# A minibinder against a Halobaculum tetratricopeptide repeat-containing protein

The target was a tetratricopeptide repeat-containing protein from Halobaculum, possibly a single domain of it. Its site was a mostly helical surface bearing several arginines, a histidine, a tyrosine, a proline beside a valine, and a scattering of acidic residues.

Target sequence: MPDDEDDATDPTGLPAPAAPDDHPADVESALTHLVKSARDAVREGRPDEAVAAVDTARTVARNKLPDGAWAERIVHGCDRVADLAADDPPVAIEYLDAMRRRLP

Starting sequence of the 91-residue minibinder: SARRAVRRALRDLREIRREFASGRISREQAVDDLLAIARALRRSGLPESARRFLKRAEELAEFLSKGVPEEFFFEDILEAAEDFERRIRAQ

All structures and binding outcomes here were computed predictions, and none was measured at the bench. Each candidate was made from the running best, initially the starting design, and compared with it.

## Helix 2 at the target surface, with helix 3

The first candidate carried Asp32Asn in the binder's helix 2, where the aspartate formed salt bridges with target Arg73 and Arg102. This variant's predicted engagement with the target faded sharply, and no reliable bound arrangement emerged. Asparagine has nearly the shape of aspartate but no charge, which suggested that the charge was what made this small side chain useful between the arginines.

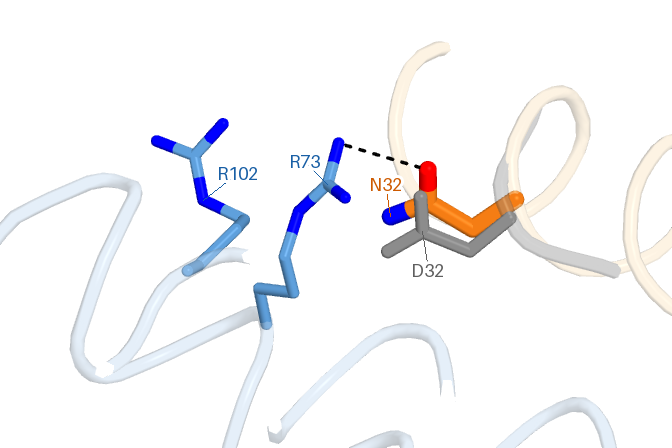
Asp32Asn beside target Arg73 and Arg102, with the old side chain in gray, the new one in orange and target residues in blue. Dashes in these pictures mark polar contacts in a single prediction; a bond that most other predictions lack is treated as absent in the text.

Consider next Ala57Val, at a helix 3 position with no persistent target contact, which tended to worsen predicted binding. The valine made no lasting contact either, so the interface offered no explanation.

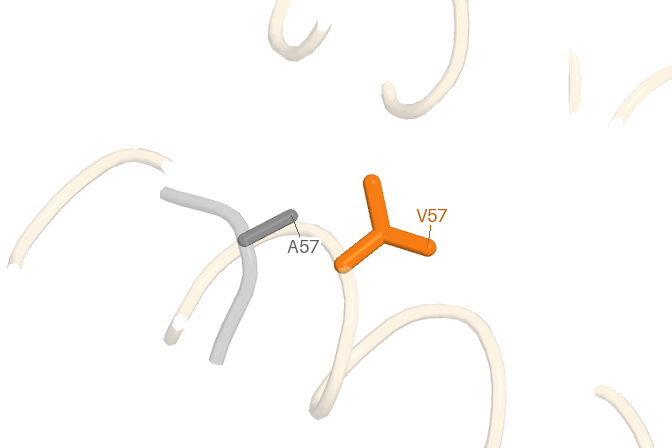
Ala57Val, with no target residue near enough to draw.

Gln29His replaced a helix 2 glutamine that rested against target His76. The outcome was a less stable modelled complex. The histidine still lay against His76 and added a hydrogen bond to the backbone of target Glu72, but binder Glu28 lost its packing against target Arg73. The stiffer ring may have won its hydrogen bond at the expense of the neighbouring fit.

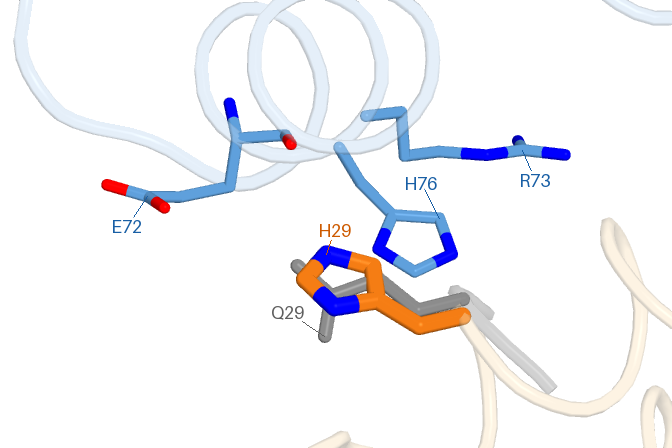
Gln29His with target Glu72, Arg73 and His76.

Farther along helix 2, binder Ala40 sat against target Pro90 and Val91. As a result of Ala40Glu, much of the predicted affinity was lost, and the binder could not be placed with confidence. A methyl group suits close nonpolar packing, whereas glutamate probably brought too much bulk and a charge that is costly to shield from water.

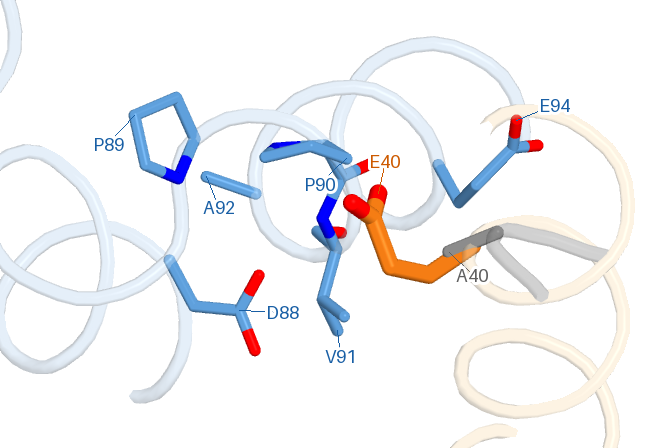
Ala40Glu laid onto the earlier design's pose, with target residues including Asp88, Pro90, Val91 and Glu94.

## The Asp88 loop and the target's arginines

Arg8Tyr changed a helix 1 arginine that lay against Asp88, in a target loop, and formed a salt bridge with it. The variant's computed engagement fell steeply, leaving no trustworthy pose. Tyrosine offers packing surface but no positive charge, the likely shortcoming opposite an aspartate.

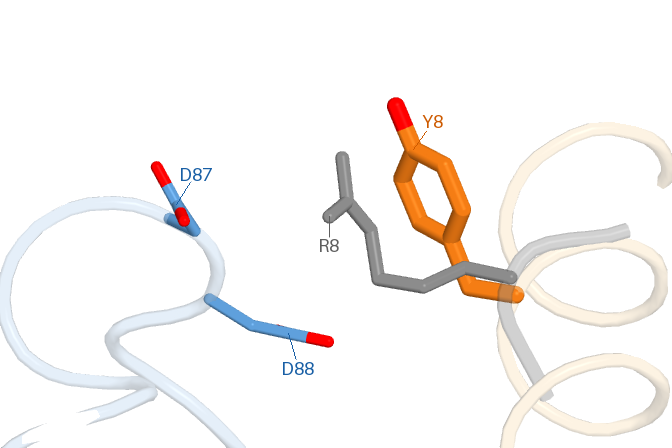
Arg8Tyr superposed on the earlier pose, near target Asp87 and Asp88.

Asp32Ser, which replaced the binder aspartate bridging target Arg73 and Arg102, worsened predicted binding greatly. The bound geometry was too uncertain to interpret. Like asparagine, serine presumably gave up the attraction to the arginines and supplied little in return.

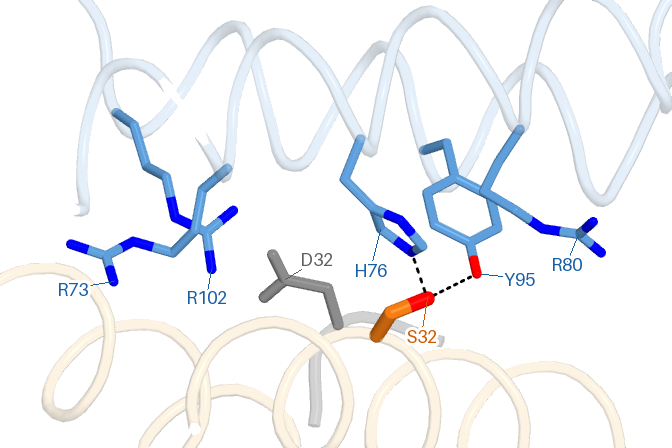
Asp32Ser with target Arg73, His76, Arg80, Tyr95 and Arg102.

The binder's Arg39, in helix 2, leaned on target Glu94 while sitting near the like charge of target Arg101. The outcome of Arg39Trp was a modelled complex of about the same stability. Tryptophan packed against Glu94 and Arg101, so relief from repulsion and added packing may have offset a lost attraction to the glutamate. The substitution was not carried forward.

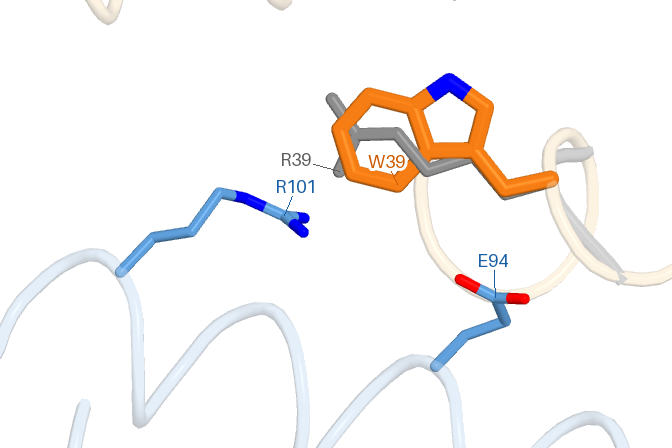
Binder Arg39Trp with target Glu94 and Arg101.

## Around His76 and Arg80

Ile25, in a binder loop, only grazed target His76 and Arg80. With Ile25Ala, predicted affinity was lost. Alanine made no steady contact with the target. Even that glancing touch may have been useful, or the isoleucine may have helped hold the loop in shape.

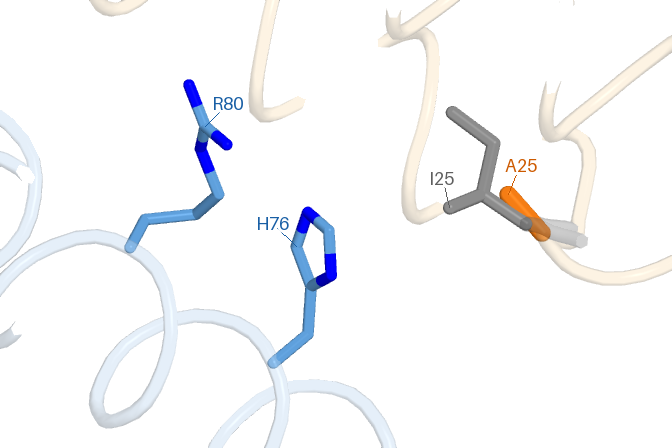
Ile25Ala with target His76 and Arg80.

Gln29Lys exchanged the binder glutamine lying against target His76 for a lysine. Engagement was predicted to weaken drastically, and no dependable pose remained. A positive charge was probably unwelcome near target Arg73 and Arg80. Taken with the histidine result, this suggested a preference for a neutral, flexible, polar side chain.

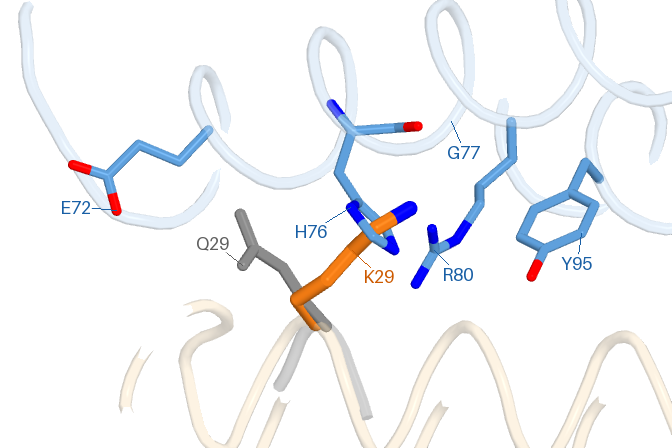
Gln29Lys laid onto the earlier pose, with target Glu72, His76, Gly77, Arg80 and Tyr95.

Take Glu19Tyr, at a helix 1 glutamate salt-bridged to target Arg80, which tended to worsen computed binding. The tyrosine found no steady partner, and binder Asp33 also lost its salt bridge to Arg80. The glutamate may therefore have held that arginine where Asp33 could reach it.

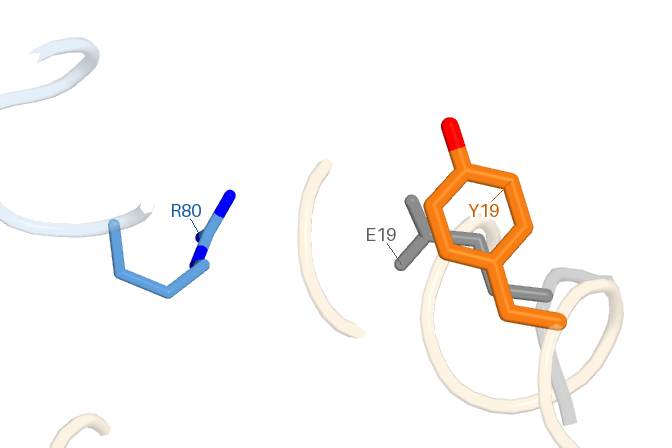
Glu19Tyr with target Arg80.

Asp33Glu lengthened that helix 2 aspartate, which hydrogen-bonded to target His76 and Tyr95, packed against His76 and paired with Arg80. The outcome was a severely destabilized complex in the prediction, with no convincing placement of the binder. Since the charge was preserved, geometry was the likely cause: an extra methylene could push the carboxylate out of register with its partners.

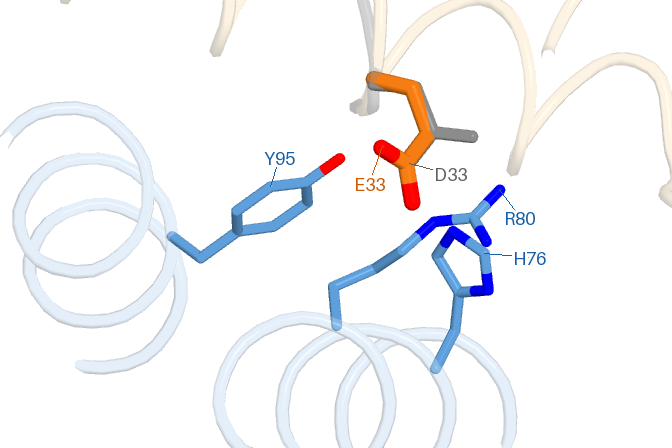
Asp33Glu superposed on the earlier pose, with target His76, Arg80 and Tyr95.

## Helix 3 and the helix 1 edge near Asp88

Binder Leu60, in helix 3, had no sustained contact with the target. As a result of Leu60His, predicted affinity was gained, and this candidate became the running best. The histidine had no sustained contact either, leaving the gain unexplained by the interface. An effect on how the binder's helices settled together was one possibility.

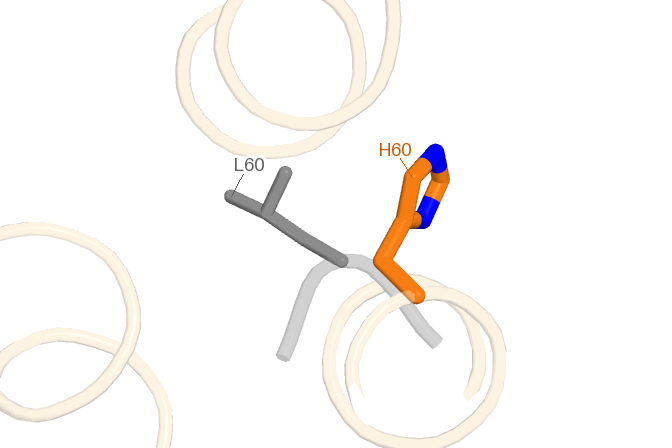
Leu60His, with the old binder laid onto the new pose and no target residue close enough to draw.

On that background, Arg8Met replaced the binder arginine that packed and paired with target Asp88. This variant's expected engagement dropped a long way, and its position on the target was unresolved. Methionine is long and flexible like arginine but neutral like tyrosine, so both substitutions pointed to a need for positive charge.

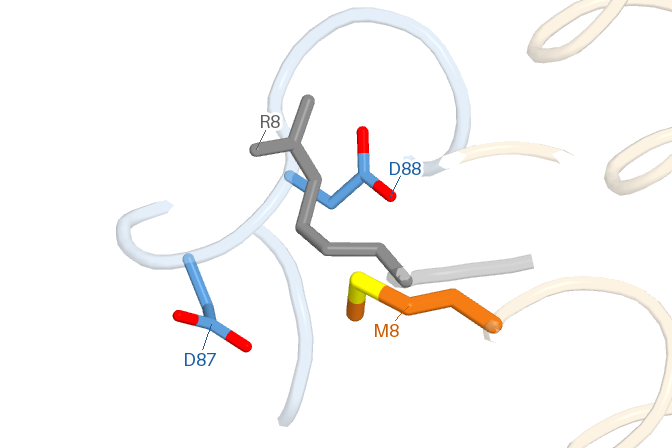
Arg8Met laid onto the earlier pose, near target Asp87 and Asp88.

One turn along helix 1, binder Asp12 sat close to the like charge of target Asp88. Consider Asp12Arg, which improved predicted binding and joined Leu60His in the running best. The arginine rested against target Leu84. Removing the repulsion between acids probably helped, though this candidate could not separate that effect from the new packing.

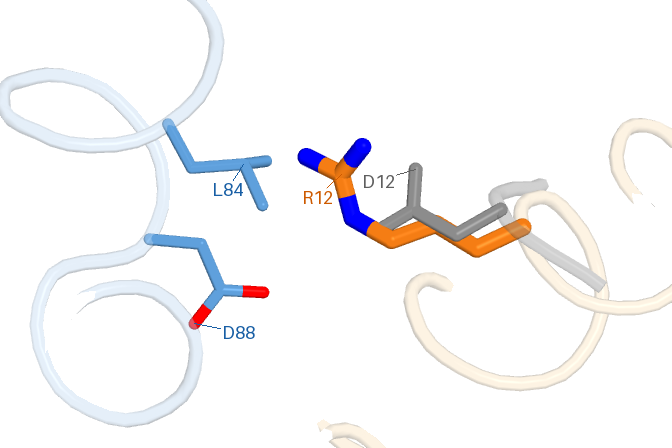
Asp12Arg with target Leu84 and Asp88.

Ala57Val was then made in the design carrying Leu60His + Asp12Arg, where the alanine still lacked a steady target contact. The outcome was a more stable modelled complex, and the substitution was kept. Valine again made no lasting contact, so the interface did not account for the reversal. Its effect evidently depended on the background, perhaps through nearby His60 in the same helix, although neither earlier substitution was isolated as the cause.

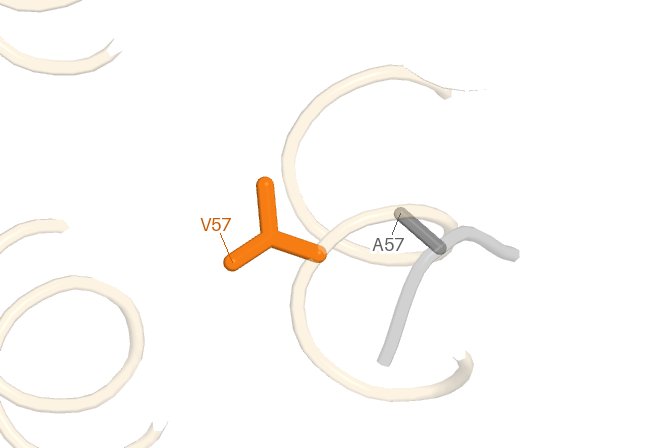
Ala57Val, with the old binder superposed on the new pose and no target residue near enough to show.

## The surface spanning Arg73, His76 and Arg80

Ile25Lys altered the binder loop isoleucine that brushed target His76 and Arg80. As a result, a great deal of computed affinity was lost. The lysine just reached His76. Binder Glu19 and Asp33 lost their salt bridges to Arg80, and Asp33 no longer packed against His76, although binder Arg43 gained a salt bridge to target Asp97. The added positive charge likely disturbed the network around Arg80. As with alanine, losing the isoleucine's nonpolar bulk may also have mattered.

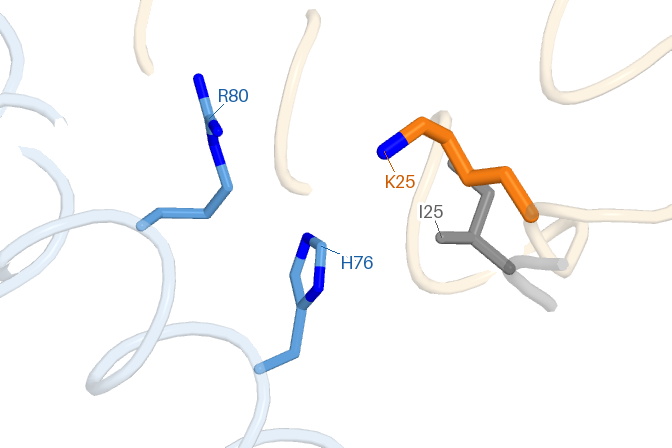
Ile25Lys with target His76 and Arg80.

Asp32Trp put a large aromatic ring in place of the binder aspartate paired with target Arg73 and Arg102. The variant's predicted engagement faded. Tryptophan spread across target Arg73, His76, Gly77, Tyr95, Ala98 and Met99, and binder Arg43 gained a salt bridge to target Asp97. However, binder Glu28 lost its packing against target Arg73, as did binder Asp33 against target His76. Broad packing seemed to repay part of the missing charge, as asparagine and serine had not, though those were tested on a different background.

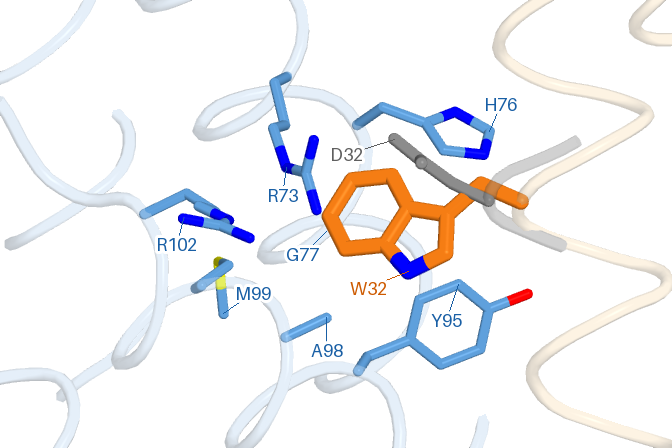
Asp32Trp with target Arg73, His76, Gly77, Tyr95, Ala98, Met99 and Arg102.

## The interface as a whole

The best design overall carried Asp12Arg + Ala57Val + Leu60His. It was predicted to bind far better than the start, and its interface was modelled with confidence.

Final sequence: SARRAVRRALRRLREIRREFASGRISREQAVDDLLAIARALRRSGLPESARRFLKRVEEHAEFLSKGVPEEFFFEDILEAAEDFERRIRAQ

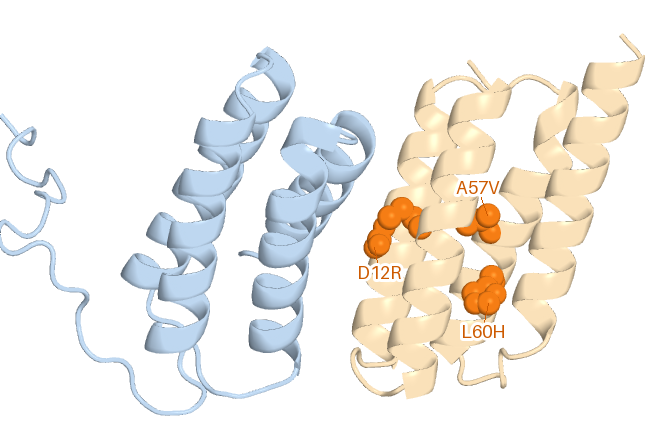
The final complex, with the target in pale blue, the binder in pale orange and the side chains of Asp12Arg + Ala57Val + Leu60His as orange spheres.

The predictions favored a binder whose helix 2 carried most of the interface and met the target's arginines with acids. Binder Asp32 paired with target Arg73 and Arg102, while binder Asp33, where length mattered, engaged target His76, Tyr95 and Arg80, apparently supported by Glu19 from helix 1. Around these, the preferred binder residues were a neutral Gln29 against target His76, a nonpolar Ile25 in the loop, and a small Ala40 against target Pro90 and Val91. Binder Glu28, Ala36 and Arg43 also made contact but were never varied, and binder position 39 accepted either arginine or tryptophan.

Near target Asp88, the predictions favored positive charge, with arginine at binder positions 8 and 12. The exact contacts there were less settled: in the final model, Arg8 packed against Asp88 without its salt bridge, and Arg12 lay near the like charge of target Arg80 and no longer against Leu84. In helix 3, His60 and Val57 were favored without steadily touching the target, the valine only once the other substitutions were present.

On these predictions, the changes to avoid in the binder were neutralizing Arg8, Glu19 or Asp32, lengthening Asp33, shortening Ile25, placing lysine at position 25 or 29 or histidine at 29, and putting a large charged side chain at position 40.